Side-chain swaps in an antibody against the arsenical resistance operon repressor

The target is the arsenical resistance operon repressor from Actinomycetes, possibly just one domain of it. The site combines helical surface with two strands and the loop joining them.

Target sequence: MSEDVTIATRQRRTKAPGDADCGTDPLCCVPLGDAGFTEADAERVANVLKAMGDPARVRVLALIRGALSGEVCVGELVEPLGLSQPTVSHHLRVMTEAGLLRRERRGSWAWYSINADRLAEIRTLLA

Starting antibody Fv: VH: QVQLQQSGPRLVRPSQTLSLTCAISGDSVTNTKVLWSWIRQSPSRGLEWLGRTYVSDKPYNDYAVSVKSRITVNPDTSRNQFTLQLNSVTPEDTALYYCAREEFYDDWSEFEYIAYWGQGTLVTVSS VL: QSALTQPASVSGSPGQSITISCTGTSSLVGFMDYVNWYQQHPDKAPKVLLYETSKRPSGVSSRFSGSKSGNTASLTISGLQAEDQADYHCSSDASERGSVFGGGTKLTVL

Co-folded model of the target and the binder:
Amino acid sequence: MSEDVTIATRQRRTKAPGDADCGTDPLCCVPLGDAGFTEADAERVANVLKAMGDPARVRVLALIRGALSGEVCVGELVEPLGLSQPTVSHHLRVMTEAGLLRRERRGSWAWYSINADRLAEIRTLLA
Amino acid sequence: QVQLQQSGPRLVRPSQTLSLTCAISGDSVTNTKVLWSWIRQSPSRGLEWLGRTYVSDKPYNDYAVSVKSRITVNPDTSRNQFTLQLNSVTPEDTALYYCAREEFYDDWSEFEYIAYWGQGTLVTVSS
Amino acid sequence: QSALTQPASVSGSPGQSITISCTGTSSLVGFMDYVNWYQQHPDKAPKVLLYETSKRPSGVSSRFSGSKSGNTASLTISGLQAEDQADYHCSSDASERGSVFGGGTKLTVL
């Protein structure tokens, strides 16, 4: 079952004279399209992956996924991570600016949840 | 330039409700980067933080344990102000009352300081 | 029960340095990462002097500095001047939500 069928629009381009490796089939050596994955898409996905590439930040993801409400505040992460609050806030900022987390301030606390759209993009690329 | 202008009665009878208003100029009561609070000062107790409101999608309130059964802080977005109501007052509630704007240390901090203070309103509770 | 303890008064002569302490109880441990300081002249509202333990808002002289060790924060005023005569209040976050203030310190310039 094919999940990416944009190849249906792939077509022959003019070949250079002397391209003997293609035989008689004019579809040989056709350039690949971008498959609907732009340079901007690559930058966005790469930023999310960089944000995930730290042991503390992987643990943050695990803790948020384990939270009954699906969200946490900074104070809930300090003890389980064994890090100072400024260090936890730094990790949350890195993850939020990369688009991996959403942040919502409610009074004196900010609450963080996983950005499901960005995880879906990663899942799609890797599957 | 942010200014806080207080108004309200200076004499309140015991068991009545103390009501004060703080009008804001140079900012909005719905500013999601700040909180709006009430503090009081008396010779016997010094400075006492009473409570605050934070307005985003709706108001979020925090109240000091010592008064939380009697206090309400309400934002009024149409008049760009916020109010203090303290029920069932006694002479112990005689104090100089300040409204204030609290600010977070930065956009990512959970800690606050009081950046702007109103002029103060001396409220006497006596028969 | 989160009281912040300050000396009731301190004094110094012009040009000297003085230090005002602010000591919290162990019940403030989770919320006493940072301390704020406020200056209050007679018959005036308090005004922020330092926040985040040692940061000065715009317009506050570099003669005011702050530090913290364990549960004790310190405000230091160097080059003491007559206009420094005022009450000084420390504050920190309570273990619940909200803020707590010290009892205040009256600074007398001799």
């Amino acid at each position: 079952m094919s999940e990416d069928v944009t190849i249906a629009t792939r077509q022959r381009r003019t070949k250079a004279p002397g391209d003997a490796d293609c035989g008689t089939d004019p579809l040989c050596c056709v350039p690949l399209g971008d498959a609907g994955f732009t340079e901007a898409d690559a930058e966005r996905v790469a930023n999310v992956l960089k944000a995930m590439g730290d042991p503390a930040r992987v643990r943050v993801l695990a803790l948020i996924r384990g939270a009954l409400s699906g969200e946490v505040c900074v104070g809930e992460l300090v003890e389980p991570l064994g890090l100072s609050q400024p260090t936890v806030s730094h990790h949350l900022r890195v993850m939020t600016e990369a688009g991996l987390l959403r942040r919502e301030r409610r009074g004196s606390w900010a609450w963080y949840s996983i950005n499901a759209d960005r995880l879906a993009e990663i899942r799609t690329l890797l599957a | 330039q942010v200014q806080l202008q207080q108004s309200g009665p200076r004499l309140v009878r015991p068991s009545q409700t103390l009501s004060l208003t703080c009008a804001i100029s140079g900012d909005s009561v719905t500013n999601t980067k700040v909180l709006w609070s009430w503090i009081r000062q008396s010779p016997s107790r010094g400075l006492e933080w009473l409570g605050r409101t934070y307005v985003s999608d709706k108001p979020y309130n925090d109240y000091a344990v010592s008064v939380k059964s009697r206090i309400t802080v309400n934002p009024d977005t149409s008049r760009n102000q916020f109010t203090l109501q303290l029920n069932s007052v006694t002479p112990e509630d005689t104090a100089l009352y300040y409204c204030a704007r609290e600010e977070f240390y930065d956009d990512w901090s959970e800690f606050e300081y009081i950046a702007y203070w109103g002029q103060g309103t001396l409220v006497t509770v006596s028969s | 029960q989160s009281a912040l303890t300050q000396p009731a008064s301190v004094s110094g002569s012009p040009g000297q340095s003085i230090t005002i302490s602010c000591t919290g109880t162990s019940s403030l441990v989770g919320f006493m990462d940072y301390v704020n300081w406020y200056q209050q002249h007679p018959d005036k509202a308090p005004k922020v002097l330092l926040y985040e333990t040692s940061k000065r808002p715009s317009g506050v002289s570099s003669r005011f500095s702050g530090s913290k060790s364990g549960n004790t924060a310190s405000l230091t005023i160097s080059g003491l001047q007559a206009e420094d005569q005022a009450d000084y209040h420390c504050s920190s976050d309570a273990s619940e939500r909200g803020s707590v203030f010290g009892g205040g310190t009256k600074l007398t310039v001799l």

Numbering runs sequentially along each chain, and antibody residues are marked heavy or light. The target's helices supply Val74, Gln85, Pro86, Ser89, Arg93, Thr96 and Glu97, while its strands and loop supply Tyr112 and the arginine-rich stretch from Arg103 to Ala110. All structures and outcomes here come from computation, with none measured by experiment.

1. Q: Heavy Tyr54, in CDR-H2, rests against target Arg105, Arg106 and Gly107. Is complex formation favoured or disfavoured by Tyr54 to Lys? A: Disfavoured, in the prediction, so the starting design stays. The mutant cannot be placed reliably on the target. Lysine probably suffers from losing the ring and bringing positive charge toward the arginines.

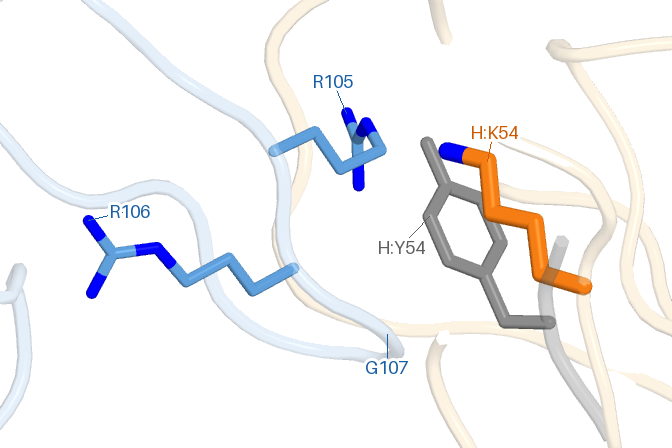
Heavy Tyr54 to Lys, with the old side chain gray, the new one orange, and target Arg105, Arg106 and Gly107 blue. Here and below, any dashes link polar atoms that lie close in one sampled model; some don't hold up in repeat predictions, and the text doesn't count them.

2. Q: Light Gly30, in CDR-L1, makes no lasting contact with the target. Would the Gly30 to Arg mutant lose grip? A: No, its predicted grip tightens greatly, making it the best design so far. The arginine makes no consistent contact either, but heavy Glu110 gains a hydrogen bond to target Ser89, and heavy Phe111 and light Tyr34 now meet target Pro86. The benefit may be indirect, perhaps through a shift in how the loops sit.

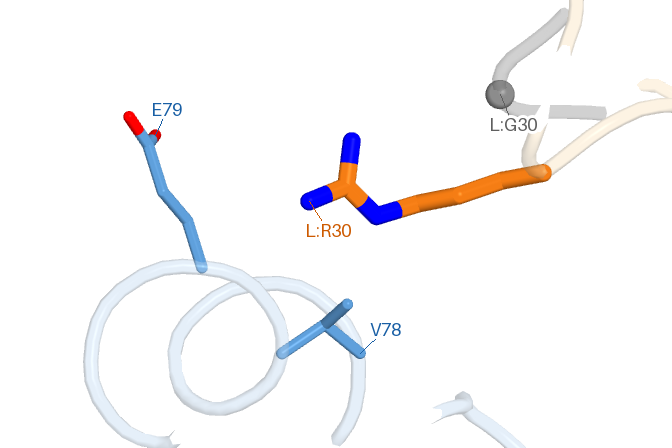
Light Gly30 to Arg, with target Val78 and Glu79.

3. Q: Light Glu96, in CDR-L3, hydrogen-bonds to target Trp109. What's the binding verdict on Glu96 to Arg? A: Unfavourable: predicted binding is weaker, so glutamate stays. Arginine touches target Trp109 without the hydrogen bond, and heavy Phe111 loses target Pro86. A likely reason is that glutamate can accept a bond from tryptophan, whereas arginine's side chain is a donor.

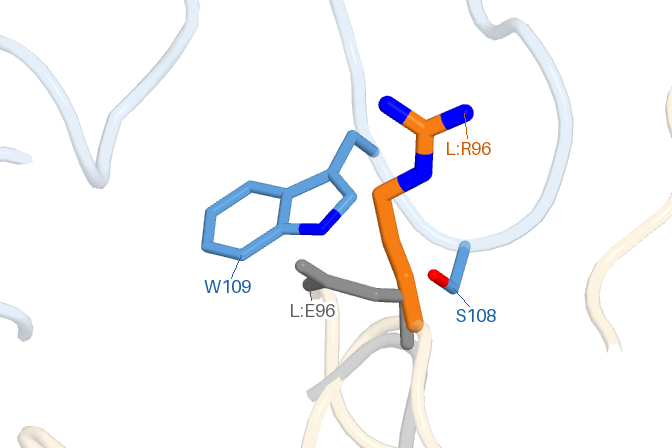
Light Glu96 to Arg, with target Ser108 and Trp109.

4. Q: Heavy Ser109, in CDR-H3, makes a backbone hydrogen bond to target Arg105. Is Ser109 to Gln favourable or unfavourable for binding? A: Strongly unfavourable, as computed, and serine is kept. The backbone bond survives, so the contacts do not explain the loss.

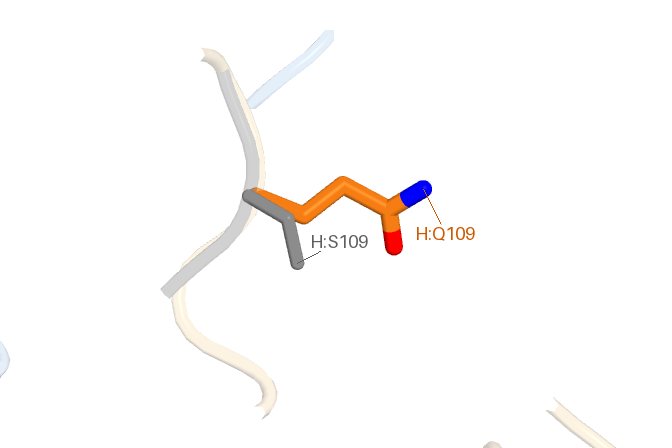
Heavy Ser109 to Gln, with no target residue near enough to draw.

5. Q: Heavy Glu110, in CDR-H3, lies against target Val74 and Trp109 and hydrogen-bonds to target Ser89. Does Glu110 to Trp do anything to binding? A: Yes, it greatly weakens predicted binding and is dropped. No dependable bound arrangement emerges. The bulky, uncharged ring may fit poorly where the acid sits.

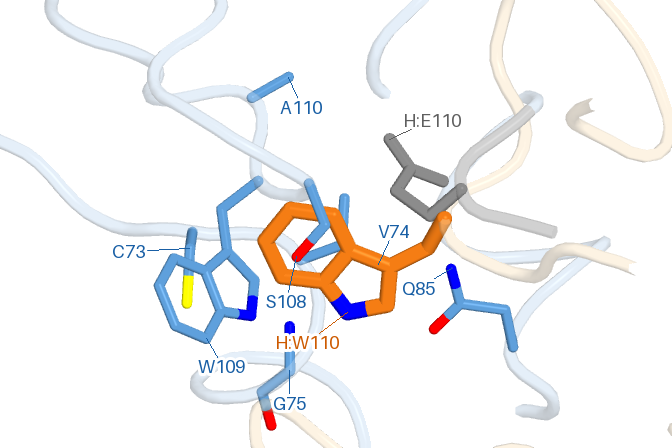
Heavy Glu110 to Trp, with target Val74, Gln85, Trp109 and Ala110.

6. Q: Is complex formation favoured or disfavoured by heavy Glu110 to Lys, at the same spot beside target Val74, Ser89 and Trp109? A: Heavily disfavoured in the model, so glutamate remains. The bound position is again uncertain. Reversing the charge plausibly causes repulsion from this arginine-rich surface.

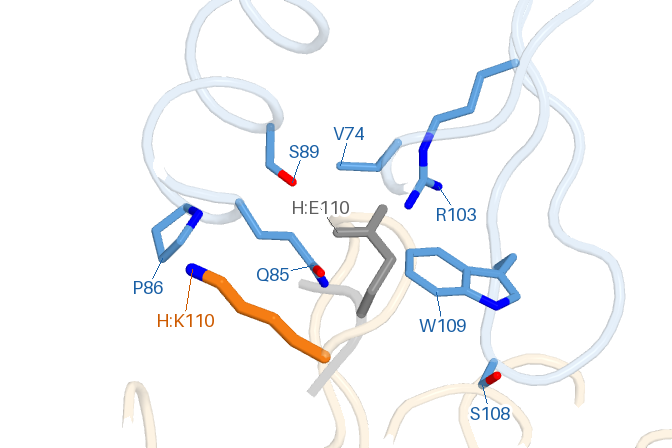
Heavy Glu110 to Lys, overlaid on the earlier design's pose, with target Val74, Ser89, Arg103 and Trp109.

7. Q: Heavy Glu110 to Asp shortens the acid that touches target Val74, Ser89 and Trp109. Would this mutant lose grip? A: No, its computed grip tightens, and it becomes the best design so far. Aspartate keeps target Trp109, forms a salt bridge with target Arg105 and hydrogen-bonds to the backbone of target Ala110. Heavy Glu112 now touches target Ser108, though heavy Asp107 loses its backbone bond to target Arg105. The shorter side chain seems to place its charge better.

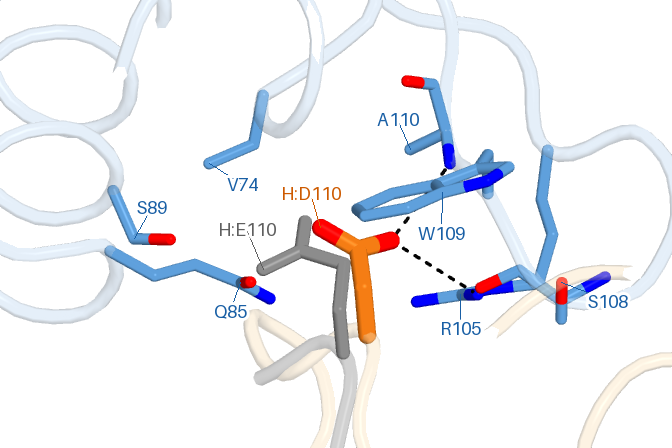
Heavy Glu110 to Asp, with target Val74, Ser89, Arg105, Trp109 and Ala110.

8. Q: In CDR-H3, heavy Phe111 touches target Gln85, and heavy Glu112 touches target Ser108. What's the verdict on Phe111 to Tyr together with Glu112 to Leu? A: Favourable: predicted binding is stronger, and both swaps carry forward. Tyrosine covers target Gln85 and Pro86, leucine stays against target Ser108, and heavy Asp62, in the framework, gains a hydrogen bond to that serine. Closer packing may help, but neither swap can be credited alone.

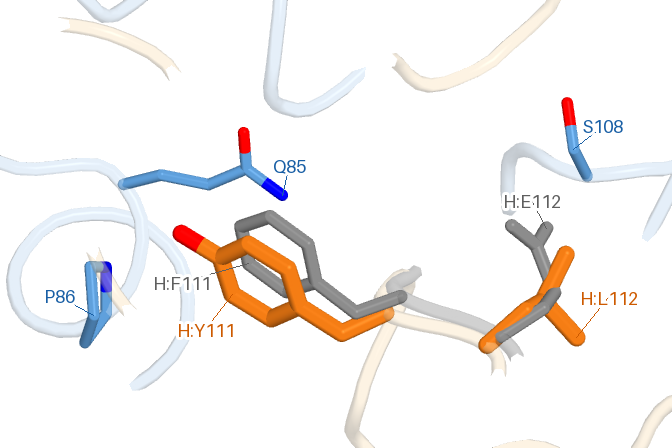
Heavy Phe111 to Tyr and Glu112 to Leu, with target Gln85, Pro86 and Ser108.

9. Q: Heavy Trp108, in CDR-H3, spans target Arg93, Thr96, Glu97 and Arg103, while light Arg30 has no regular target partner. Is Trp108 to Tyr with Arg30 to Val favourable or unfavourable? A: Very unfavourable for predicted binding, so neither is kept. Tyrosine misses target Glu97, and heavy Arg52 and Leu112 lose target Ser108. New contacts, from heavy Tyr60 to target Gly107 and from light Arg97 to target Ser108 and Trp109, apparently cannot compensate. The smaller ring, the lost arginine or both could be responsible.

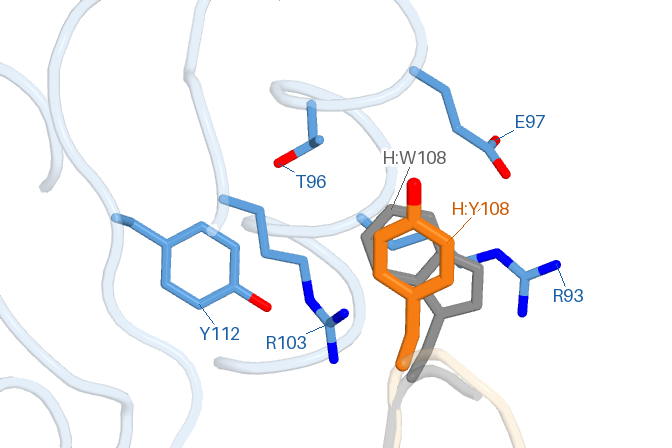
Heavy Trp108 to Tyr, with target Arg93, Thr96, Glu97 and Arg103.

10. Q: Heavy Asp110 engages target Arg105, Trp109 and Ala110, and heavy Tyr111 covers target Gln85 and Pro86. Does Asp110 to Gln with Tyr111 to Leu affect binding at all? A: Yes, modelled binding weakens sharply, and both are dropped. Glutamine touches target Val74, Trp109 and Ala110 and keeps the bond to the alanine's backbone, but has no salt bridge. Leucine only grazes target Gln85, and heavy Leu35 and Leu112 lose target Gly107 and Ser108 respectively. The missing charge and the missing ring may both matter.

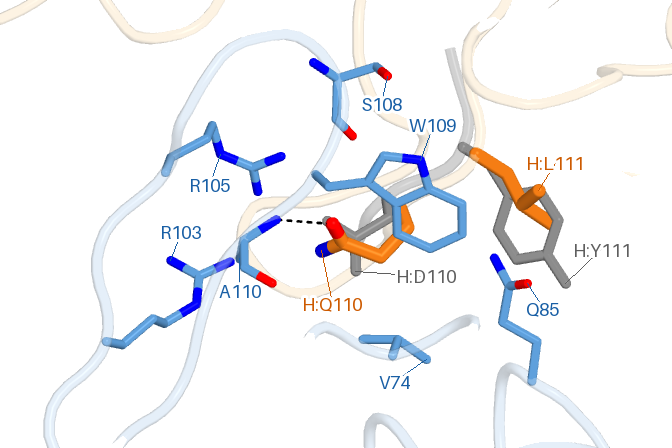
Heavy Asp110 to Gln and Tyr111 to Leu, with target Val74, Gln85, Arg105, Trp109 and Ala110.

11. Q: Heavy Asp110 pairs with target Arg105 and also meets target Trp109 and Ala110. Is complex formation favoured or disfavoured by Asp110 to Glu? A: Disfavoured, as modelled, so aspartate stays. Glutamate keeps those interactions and adds target Val74, while heavy Asp107 and light Ser95 gain hydrogen bonds to target Arg105 and Trp109 respectively. The contacts do not account for the decline, though a longer, more flexible side chain may cost more to hold in place.

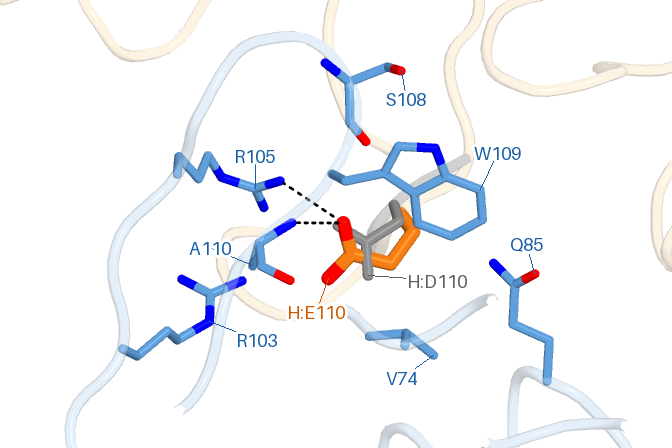
Heavy Asp110 to Glu, with target Val74, Arg105, Trp109 and Ala110.

12. Q: Light Arg97, in CDR-L3, has no persistent target contact in the best design so far. What's the binding verdict on Arg97 to Ser? A: Indifferent: no real change is predicted, and arginine stays. Serine also finds no partner, suggesting that this side chain contributes little.

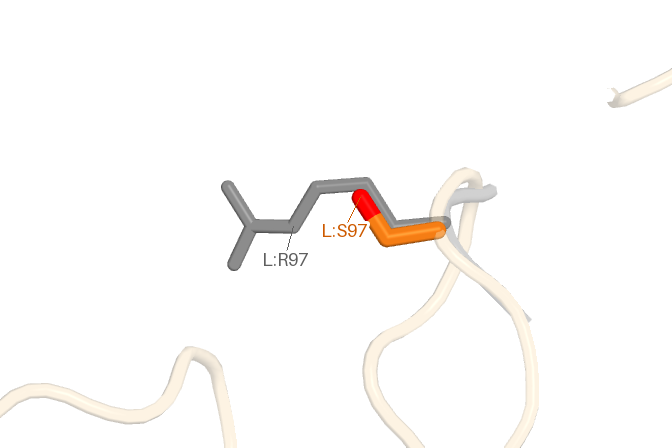
Light Arg97 to Ser, with no target residue close enough to show.

13. Q: Heavy Tyr60, in CDR-H2, leans on target Arg106, and light Asp33, in CDR-L1, brushes target Gln85 and Pro86. Is Tyr60 to Gln with Asp33 to Leu favourable or unfavourable? A: Markedly unfavourable in the prediction, so neither carries forward. The modelled complex is too uncertain to read contacts from, and the effects of the two swaps cannot be separated.

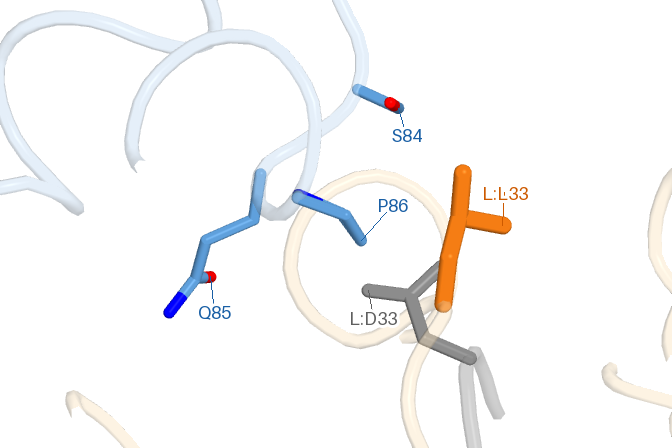
Light Asp33 to Leu, with target Ser84, Gln85 and Pro86.

14. Q: Heavy Arg52, in CDR-H2, hydrogen-bonds to target Ser108, and heavy Trp108 covers target Arg93, Thr96, Glu97 and Arg103. Would a mutant with Arg52 to Ser and Trp108 to Tyr lose grip? A: Yes, its grip is expected to loosen, and it is set aside. Serine loses the bond, tyrosine again misses target Glu97, and light Ser95 and Glu96 let go of target Trp109. Shorter reach at either position could explain this.

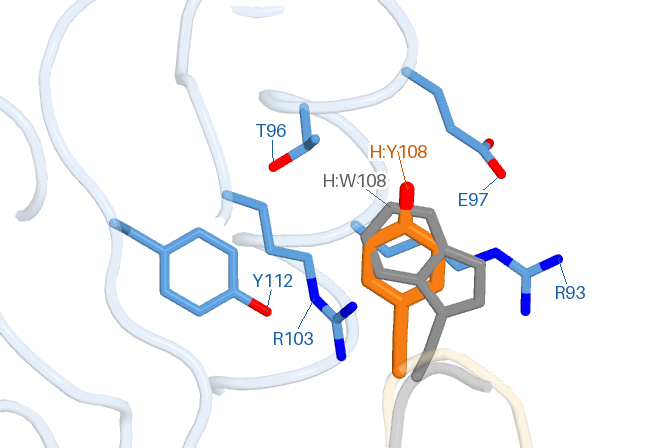
Heavy Trp108 to Tyr, with target Arg93, Thr96, Glu97, Arg103 and Tyr112.

15. Q: Heavy Trp108 lies across that same patch, while light Arg30 holds no target residue consistently. Does Trp108 to Asp with Arg30 to Gly do anything to binding? A: Yes, predicted binding falls steeply, and both are discarded. No trustworthy model of the complex results. The pair removes a broad ring and undoes an earlier helpful swap, so each may contribute.

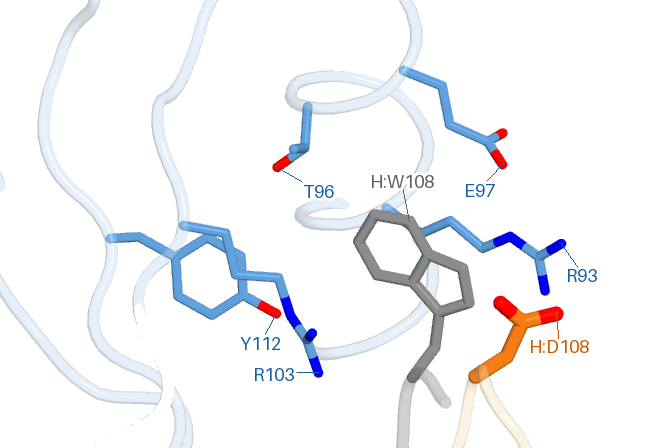
Heavy Trp108 to Asp, overlaid on the earlier design's pose, with target Arg93, Thr96, Glu97 and Arg103.

16. Q: Heavy Tyr60 sits against target Arg106. Is complex formation favoured or disfavoured by Tyr60 to Glu? A: Neither; predicted formation is about the same, and tyrosine stays. Glutamate still touches target Arg106, without a salt bridge. Light Ser95 gains a hydrogen bond to target Trp109, heavy Asp62 loses its bond to target Ser108, and heavy Asp57 no longer sits near the like-charged target Glu104. These shifts may cancel. The ring seems dispensable, which casts suspicion on the light Asp33 swap in mutant 13 without proving its role.

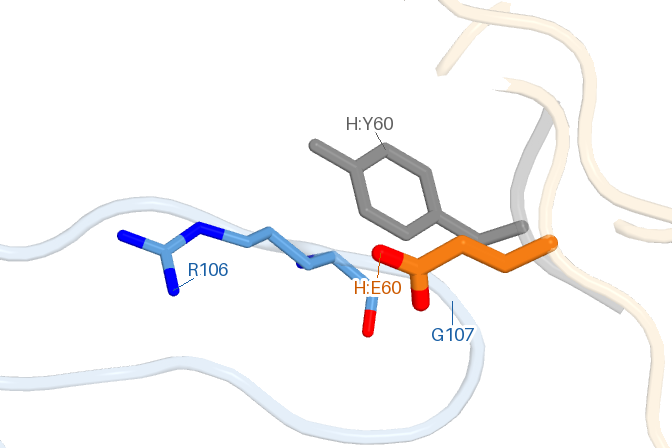
Heavy Tyr60 to Glu, with target Arg106 and Gly107.

The best design overall is mutant 8, which carries light Gly30 to Arg and heavy Glu110 to Asp, Phe111 to Tyr and Glu112 to Leu. It is predicted to bind far better than the start, and its interface is modelled with confidence.

Final sequence: VH: QVQLQQSGPRLVRPSQTLSLTCAISGDSVTNTKVLWSWIRQSPSRGLEWLGRTYVSDKPYNDYAVSVKSRITVNPDTSRNQFTLQLNSVTPEDTALYYCAREEFYDDWSDYLYIAYWGQGTLVTVSS VL: QSALTQPASVSGSPGQSITISCTGTSSLVRFMDYVNWYQQHPDKAPKVLLYETSKRPSGVSSRFSGSKSGNTASLTISGLQAEDQADYHCSSDASERGSVFGGGTKLTVL

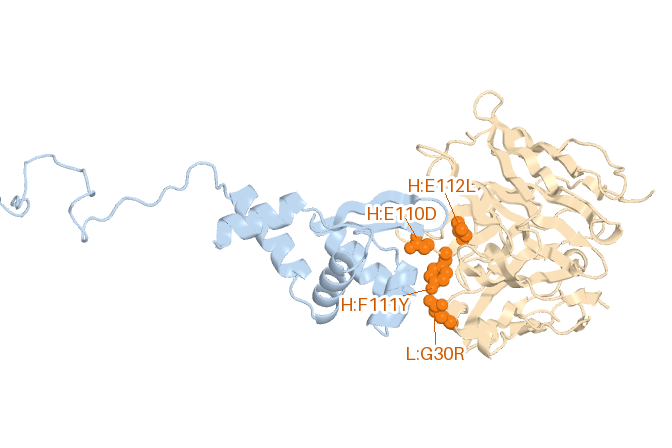
The whole final complex, with the target pale blue, the antibody pale orange and the side chains that differ from the start as orange spheres.

The predictions favour an interface centred on heavy CDR-H3. Heavy position 110 wants a short acid facing target Arg105, and heavy 109 does much better with serine than glutamine. Paired swaps suggest keeping tryptophan at heavy 108 across target Arg93, Thr96, Glu97 and Arg103, and placing tyrosine at heavy 111 over target Gln85 and Pro86, with leucine at heavy 112. Around this core, the predictions favour heavy Tyr54 against target Arg105 through Gly107, light Glu96 as a hydrogen-bond partner for target Trp109, and light Arg30 despite its lack of lasting contact. Heavy 60 tolerates glutamate, and light 97 tolerates serine. The changes to avoid are positive charge at heavy 54, heavy 110 or light 96, extra bulk at heavy 109 or 110, and probably smaller side chains at heavy 108 or 111.